The target is the Ig-like C2-type domain of human macrophage colony-stimulating factor 1 receptor.

Target sequence: AYLNLSSEQNLIQEVTVGEGLNLKVMVEAYPGLQGFNWTYLGPFSDHQPEPKLANATTKDTYRHTFTLSLPRLKPSEAGRYSFLARNPGGWRALTFELTLR

Starting nanobody, numbered sequentially like the target: QVQLQESGGGLVQAGGSLRLSCAASGSTSYIFVLGWYRQAPGKQRELVAHSILGEDPYYADSVKGRFTISRDNAKNTVYLQMNSLKPEDTAVYYCNAITLEGNFLTTRYWGQGTQVTVSS

The two are predicted to dock like this:
């Protein structure tokens, strides 16, 4: 069993309030995922942002791309985001940090 | 519902050490993330360290090399060992937990905070 998470994006990004951005995680999983989500870790809000997700499947059926979209960034949406996934091989996370300016 | 209780704060001279503990109680299947935040008067709350299952521990640059986060899963307790303390480490330290529910929804919990004061 394996579960690997990666991103082509820098995990630490400087971002501007009011602009849109997408966070993308590439997943390689065998057996397939039992579950996943995006979690806001803080610190600037206790509420989870409402994500807009676009799923993509690569030509390899064991690979998927998950996207968190923040179309108009608010100051309370800066901070750390983690993509969490699980398959029979265990749990894995990949964490991004969004810093203002 | 999870309750978080911090302990171990106090007054310490610069260069000293403290160990913070956060005990989690209540019914939960998994605690995915356990971490420590701090907030000094007049400043925004900042992440100090966190432990996420499936990743190495994370530390803010300002504490790297001086602080160590660890878990005792049998006691559902996370620790923050703080060495070589500086006056700028003075803050209220908050434990934070993120639990995973059975439908893969997550719930965030905060402790009430413990004061750490570092005098010169």
């Amino acid at each position: 069993a394996y579960l690997n998470l990666s991103s082509e994006q820098n995990l630490i990004q400087e971002v501007t309030v009011g602009e849109g951005l997408n966070l993308k995680v590439m997943v390689e999983a065998y057996p397939g995922l039992q579950g996943f989500n995006w979690t806001y870790l803080g610190p600037f809000s206790d509420h989870q942002p409402e994500p807009k997700l676009a799923n993509a499947t690569t030509k390899d059926t064991y690979r998927h791309t998950f996207t968190l979209s923040l179309p108009r960034l608010k100051p309370s949406e800066a901070g750390r985001y983690s993509f969490l996934a699980r398959n029979p091989g265990g749990w894995r996370a990949l964490t991004f940090e969004l810093t203002l300016r | 519902q999870v309750q978080l209780q911090e302990s171990g704060g106090g007054l310490v001279q610069a260069g000293g050490s403290l160990r913070l503990s956060c005990a989690a109680s209540g019914s939960t299947s998994y605690i995915f993330v356990l971490g420590w935040y701090r907030q000094a008067p007049g400043k925004q709350r900042e992440l100090v360290a966190h432990s996420i299952l499936g990743e190495d521990p994370y530390y803010a640059d300002s504490v790297k090399g001086r602080f160590t986060i660890s878990r005792d899963n049998a006691k559902n307790t996370v620790y923050l060992q703080m060495n070589s303390l500086k006056p700028e480490d003075t803050a209220v330290y908050y434990c934070n937990a993120i639990t995973l529910e059975g439908n893969f929804l997550t719930t965030r919990y905060w402790g009430q905070g413990t004061q750490v004061t570092v005098s010169s």

All structures and binding changes here are computed predictions, not laboratory measurements.

What happens if the nanobody takes the mutations T106P and R108K? In CDR3, T106 grazes target N37 and T39, while R108 hydrogen-bonds to the target's Y40 backbone and rests on L41.

Prediction: Binding is about the same, and neither mutation is kept. Proline sits closer against target N37 and T39, perhaps offsetting the hydrogen bond that lysine fails to make.

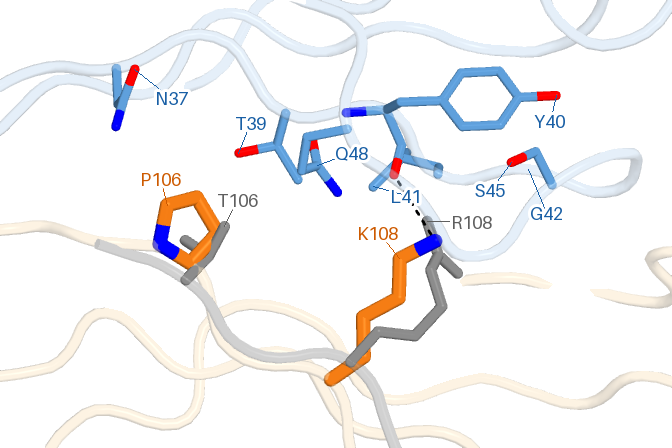
T106P and R108K near target N37, T39 and Y40, with old side chains gray, new ones orange and target residues blue. These views use one predicted model apiece and draw its polar contacts as dashes; the description keeps to bonds found in a majority of the models.

What about Y58L, L100Q and F104W? Y58 in CDR2 lies against target R80. In CDR3, L100 meets target W91, and F104 covers target Q34, G35, R86 and W91.

Prediction: This variant binds worse. It has no reliable modelled placement, so contacts cannot explain the loss.

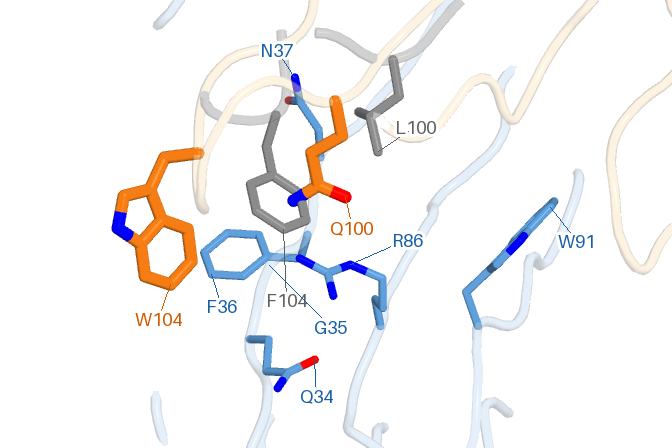
L100Q and F104W beside target G35, R86 and W91.

How do Y30P and I98F fare? Y30 in CDR1 hydrogen-bonds to target R86 and touches W91; I98 in CDR3 contacts target T39.

Prediction: Binding hardly changes, so the starting design stays. Proline retains only target W91, while phenylalanine adds target L41, and the loss and gain may cancel.

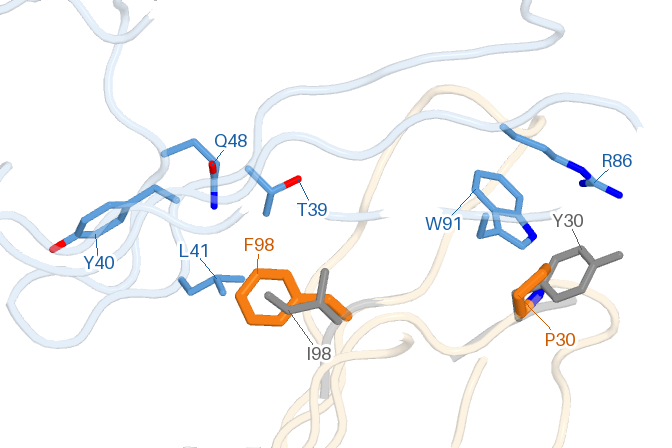
Y30P and I98F with target T39, L41, R86 and W91.

What if CDR2 receives I52S and Y58E? I52 only brushes the target around A93, and Y58 leans on target R80.

Prediction: Binding is weaker. Glutamate might seem a natural partner for arginine, but no dependable structure emerges to show such a pairing.

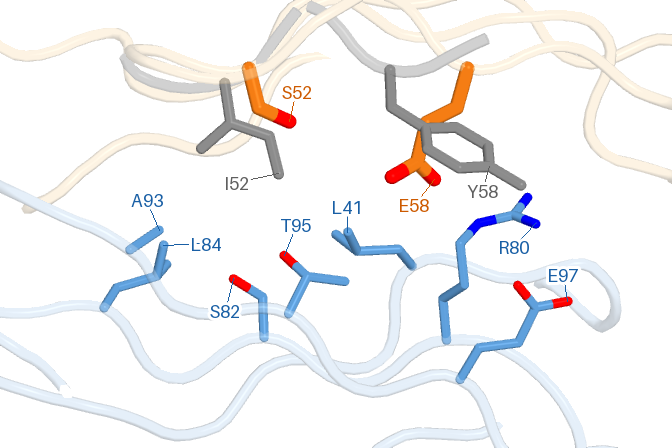
I52S and Y58E near target R80, A93 and T95.

What comes of L100F with F104M? The leucine touches only target W91, while the phenylalanine spans target Q34, G35, R86 and W91.

Prediction: Binding is stronger, and this becomes the best design so far. F100 spreads over target G35, F36, L84, A85, R86 and W91, and M104 meets target G35 and F36. A ring may reach this largely nonpolar patch better from position 100, though neither mutation is tested alone.

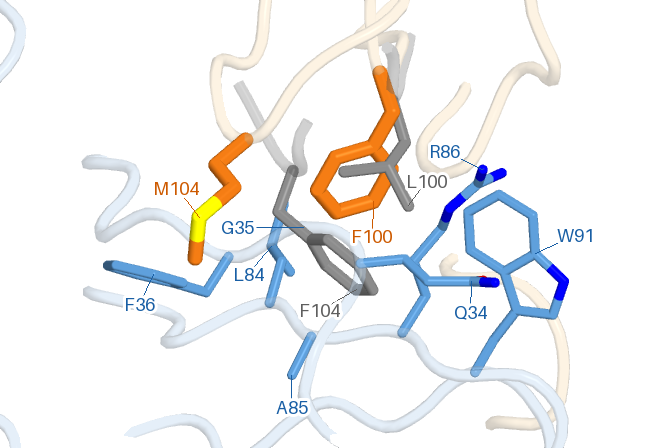
L100F and F104M by target F36, L84 and W91, with the old binder laid onto the new pose.

Where do Y58L and F100Y lead? They alter the ring on target R80 and the ring on the patch around target W91.

Prediction: The design binds far worse. L58 still meets target R80, but Y100 holds only target L84 and W91. The added hydroxyl may suit that patch poorly, although Y58L could contribute.

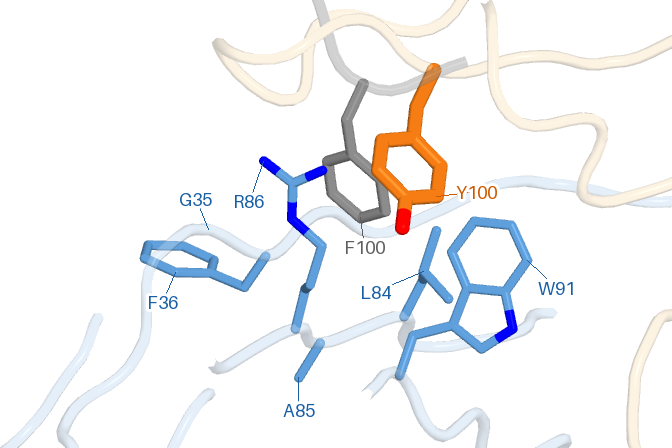
F100Y among target F36, L84, R86 and W91.

And Y30H with R108Y? Y30 now just skims target R86 and W91, while R108 bonds to the target's Y40 backbone.

Prediction: Much weaker binding follows. Losing the arginine's hydrogen bond might matter, but the modelled complex is too uncertain to say.

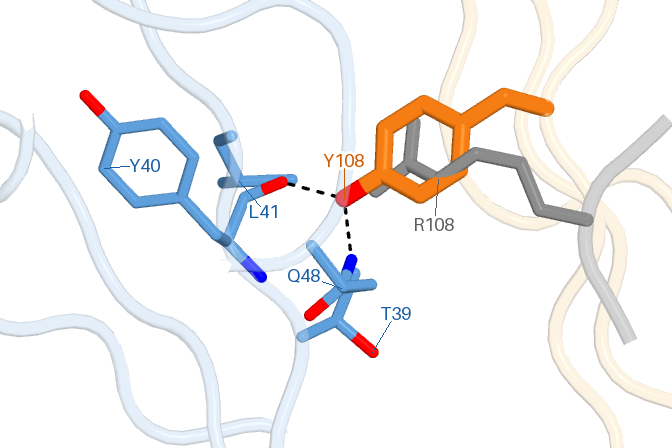
R108Y near target T39, Y40 and L41.

What do S29D and Y30F in CDR1 do alongside G102R in CDR3? S29 and G102 have no lasting contacts, and Y30 lightly touches target R86 and W91.

Prediction: The trio binds worse. D29 stays free, and F30 and R102 merely graze target R86, leaving no clear explanation.

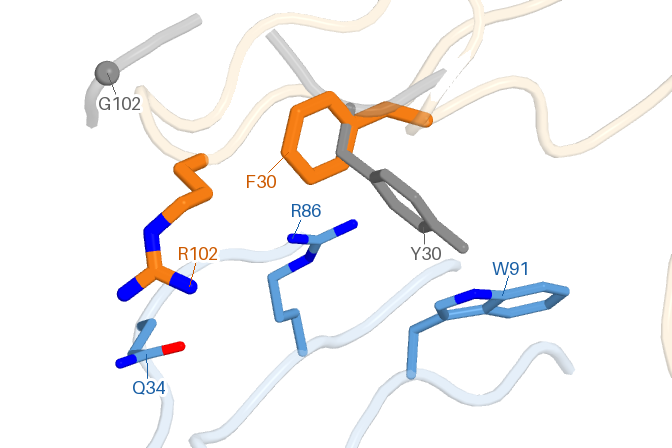
Y30F and G102R beside target Q34, R86 and W91.

What if G102R comes with I52V and E101D instead? I52 now rests on target A93, while E101 and G102 lack steady partners.

Prediction: This version binds better, and all three mutations carry forward. V52 brushes target L41 and R80, R102 brushes target R86, and D101 remains free. The benefit may be indirect, since binder F32 gains target L41 and binder E55 forms a salt bridge with target R80.

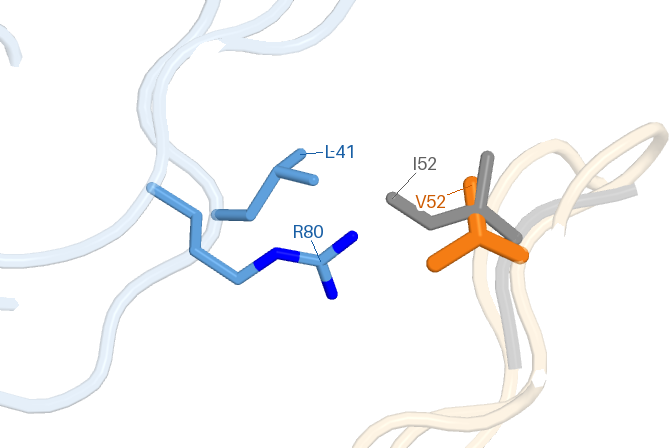
I52V near target L41 and R80, with the old binder laid onto the new pose.

How does the design take L53F, F100Y and R108K? L53 in CDR2 touches target W91, F100 touches target L84 and W91, and R108 engages target Y40 and D46.

Prediction: Binding is far weaker. Y100 keeps both partners, but F53 loses steady contact, K108 makes no hydrogen bond, and the salt bridge to target R80 disappears. These losses probably add up.

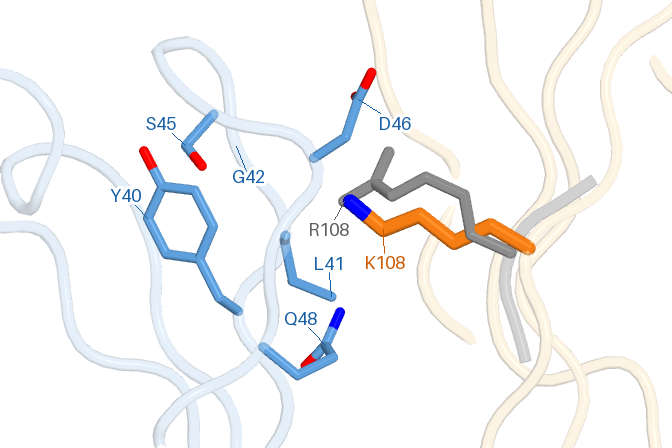
R108K beside target Y40, S45, D46 and Q48.

What is the effect of F32Y and F100N? F32 in CDR1 covers target T39, L41, S82, L84, W91 and A93, sharing L84 and W91 with binder F100.

Prediction: The nanobody binds much worse. Y32 hydrogen-bonds to target T39 but otherwise keeps only L84, and N100 loses target W91. One polar bond seems a poor trade for broad hydrophobic contact.

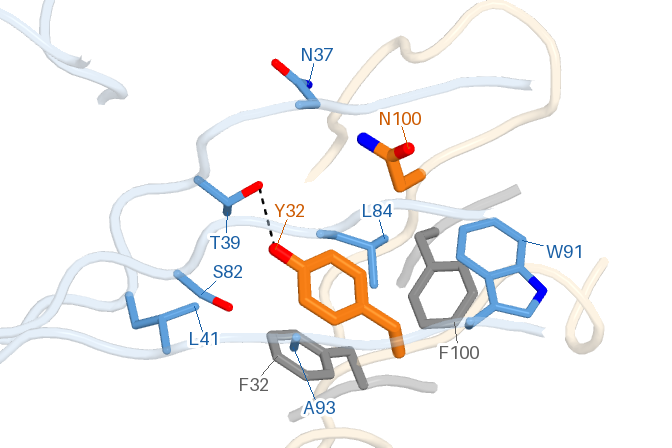
F32Y and F100N with target T39, L84 and W91.

What follows from Y58F, M104V and L105F? Y58 meets target R80, M104 now stretches over target G35, F36 and L84 through R86, and neighbouring L105 skims target N37.

Prediction: Binding weakens. Both phenylalanines keep their predecessors' contacts, but V104 retains only a backbone hydrogen bond to target N37. Valine is probably too short to replace methionine.

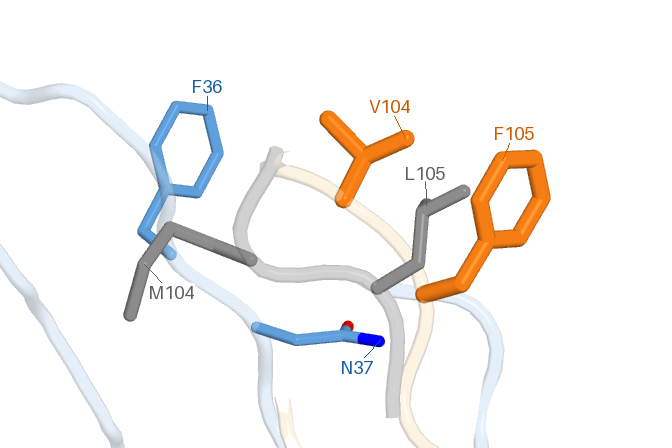
M104V and L105F by target F36 and N37, with the old binder laid onto the new pose.

What about F32M and F100W, replacing the two rings that share target L84 and W91?

Prediction: This pair binds far worse. W100 adds target G35, F36 and R86, but M32 reaches only target T39 and L84, and the salt bridge to target R80 breaks. Extra bulk at one position apparently cannot make up for lost coverage at the other.

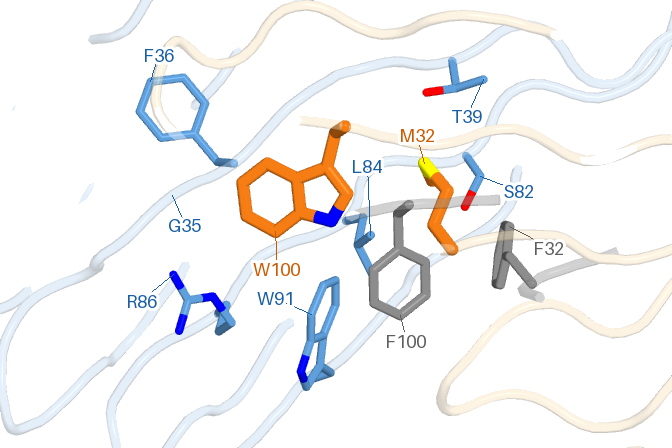
F32M and F100W among target F36, T39, L84 and W91.

Where does a step with S29D and T106R go? S29 has no steady partner, while T106 rests on target T39 and hydrogen-bonds to it.

Prediction: Stronger binding makes this the best design so far. R106 hydrogen-bonds to target N37 and the W38 backbone, and lies against target T39 and Q48. With D29 still free, arginine's reach is the likelier cause, though it is not isolated.

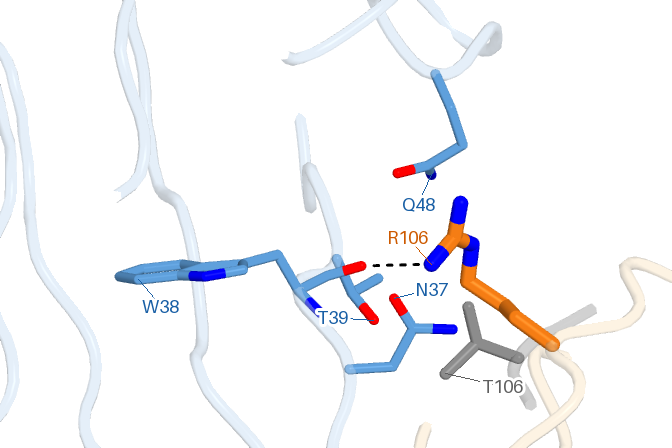
T106R with target N37, W38, T39 and Q48.

What happens with Y30F and R108D? Y30 now sits on target L84 and W91, and R108 bonds to the target's D46 backbone.

Prediction: The design binds better, and both mutations stay. F30 keeps the same partners and D108 lets go, while binder V33 gains target L41, and binder F100 and R106 make new contacts with target T39. That resettling may explain the gain. S29D, Y30F and G102R, unfavorable together earlier, are now all present, so context appears to matter.

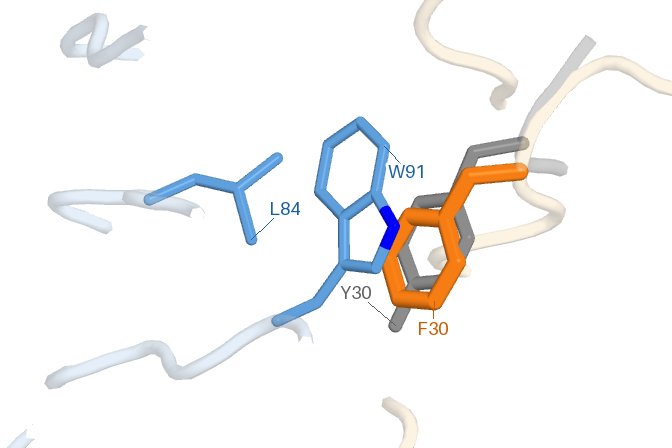
Y30F against target L84 and W91.

How about F30L and F100R? Both rings contact target L84 and W91, and F100 also reaches target T39.

Prediction: Binding is much weaker. Both replacements still meet target L84 and W91, and R100 adds hydrogen bonds to target W38 and T39, but binder M104 loses its bond to target N37. Burying a charge beside hydrophobic residues may cost more than the new bonds return.

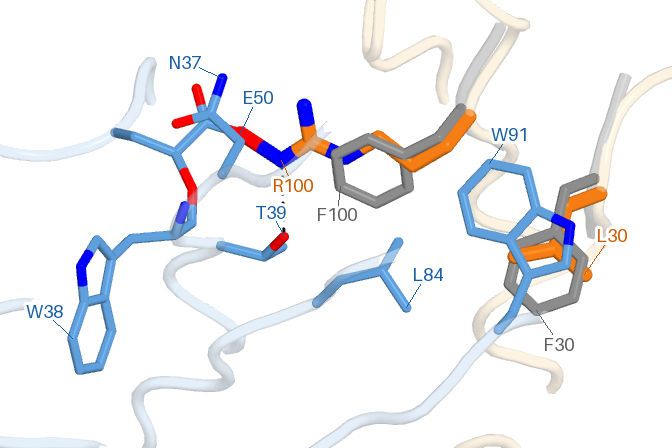
F30L and F100R near target W38, T39, L84 and W91.

What if F30L comes with D101W and M104D? F30 lies on target L84 and W91, D101 grazes target W91, and M104 covers the patch around target F36 and R86.

Prediction: The variant binds worse. The nanobody shifts, with W101 meeting target F36, L30 only skimming target R86, and D104 losing steady contact. A short, charged side chain seems ill suited to methionine's place.

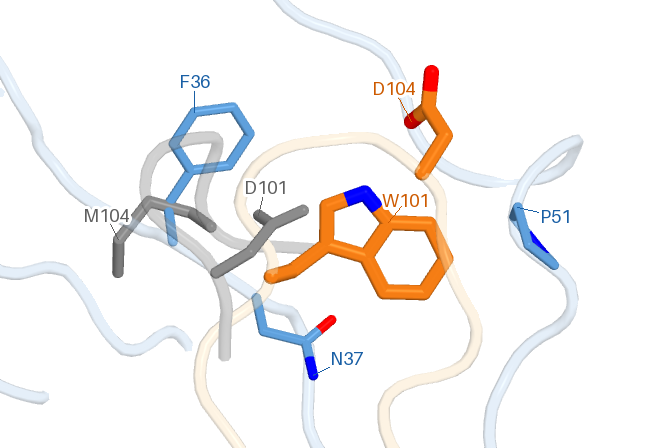
D101W and M104D by target F36, N37 and P51, with the old binder laid onto the new pose.

What do Y58E and R106S bring? Y58 leans on target R80, and R106 hydrogen-bonds to target T39 and the Y40 backbone.

Prediction: Far weaker binding results. Serine is probably too short for those bonds, but there is no trustworthy placement to confirm it.

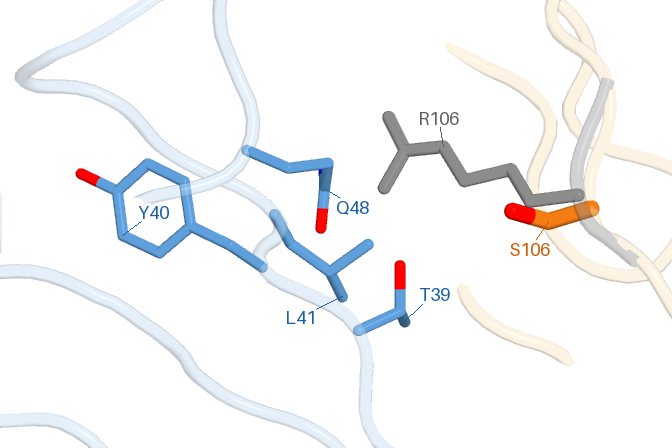
R106S near target T39, Y40 and L41, with the variant laid onto the earlier design's pose.

The best design overall carries S29D, Y30F, I52V, L100F, E101D, G102R, F104M, T106R and R108D, and is predicted to bind far better than the start, with a confidently modelled interface.

Final sequence: QVQLQESGGGLVQAGGSLRLSCAASGSTDFIFVLGWYRQAPGKQRELVAHSVLGEDPYYADSVKGRFTISRDNAKNTVYLQMNSLKPEDTAVYYCNAITFDRNMLRTDYWGQGTQVTVSS

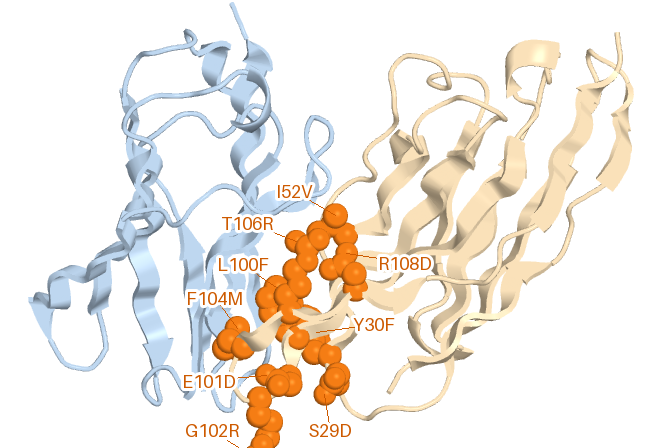
The final complex, with the target pale blue, the binder pale orange and side chains that differ from the start as orange spheres.

What, then, does this target want? The predictions favor hydrophobic cover over target L84 and W91, supplied by phenylalanines at binder positions 30, 32 and 100 and a long, flexible methionine at 104. Around that core, they favor arginine at binder position 106, donating hydrogen bonds to the target strand from N37 to Y40, and tyrosine at binder position 58, lying against target R80. Binder H50 and E55 add hydrogen bonds to target R80 and T95, respectively.

Because mutations come in groups, individual blame is uncertain. Still, the predictions argue against polar, charged or bulkier replacements for binder F100, short side chains at 104 or 106, and replacing binder F32 or Y58.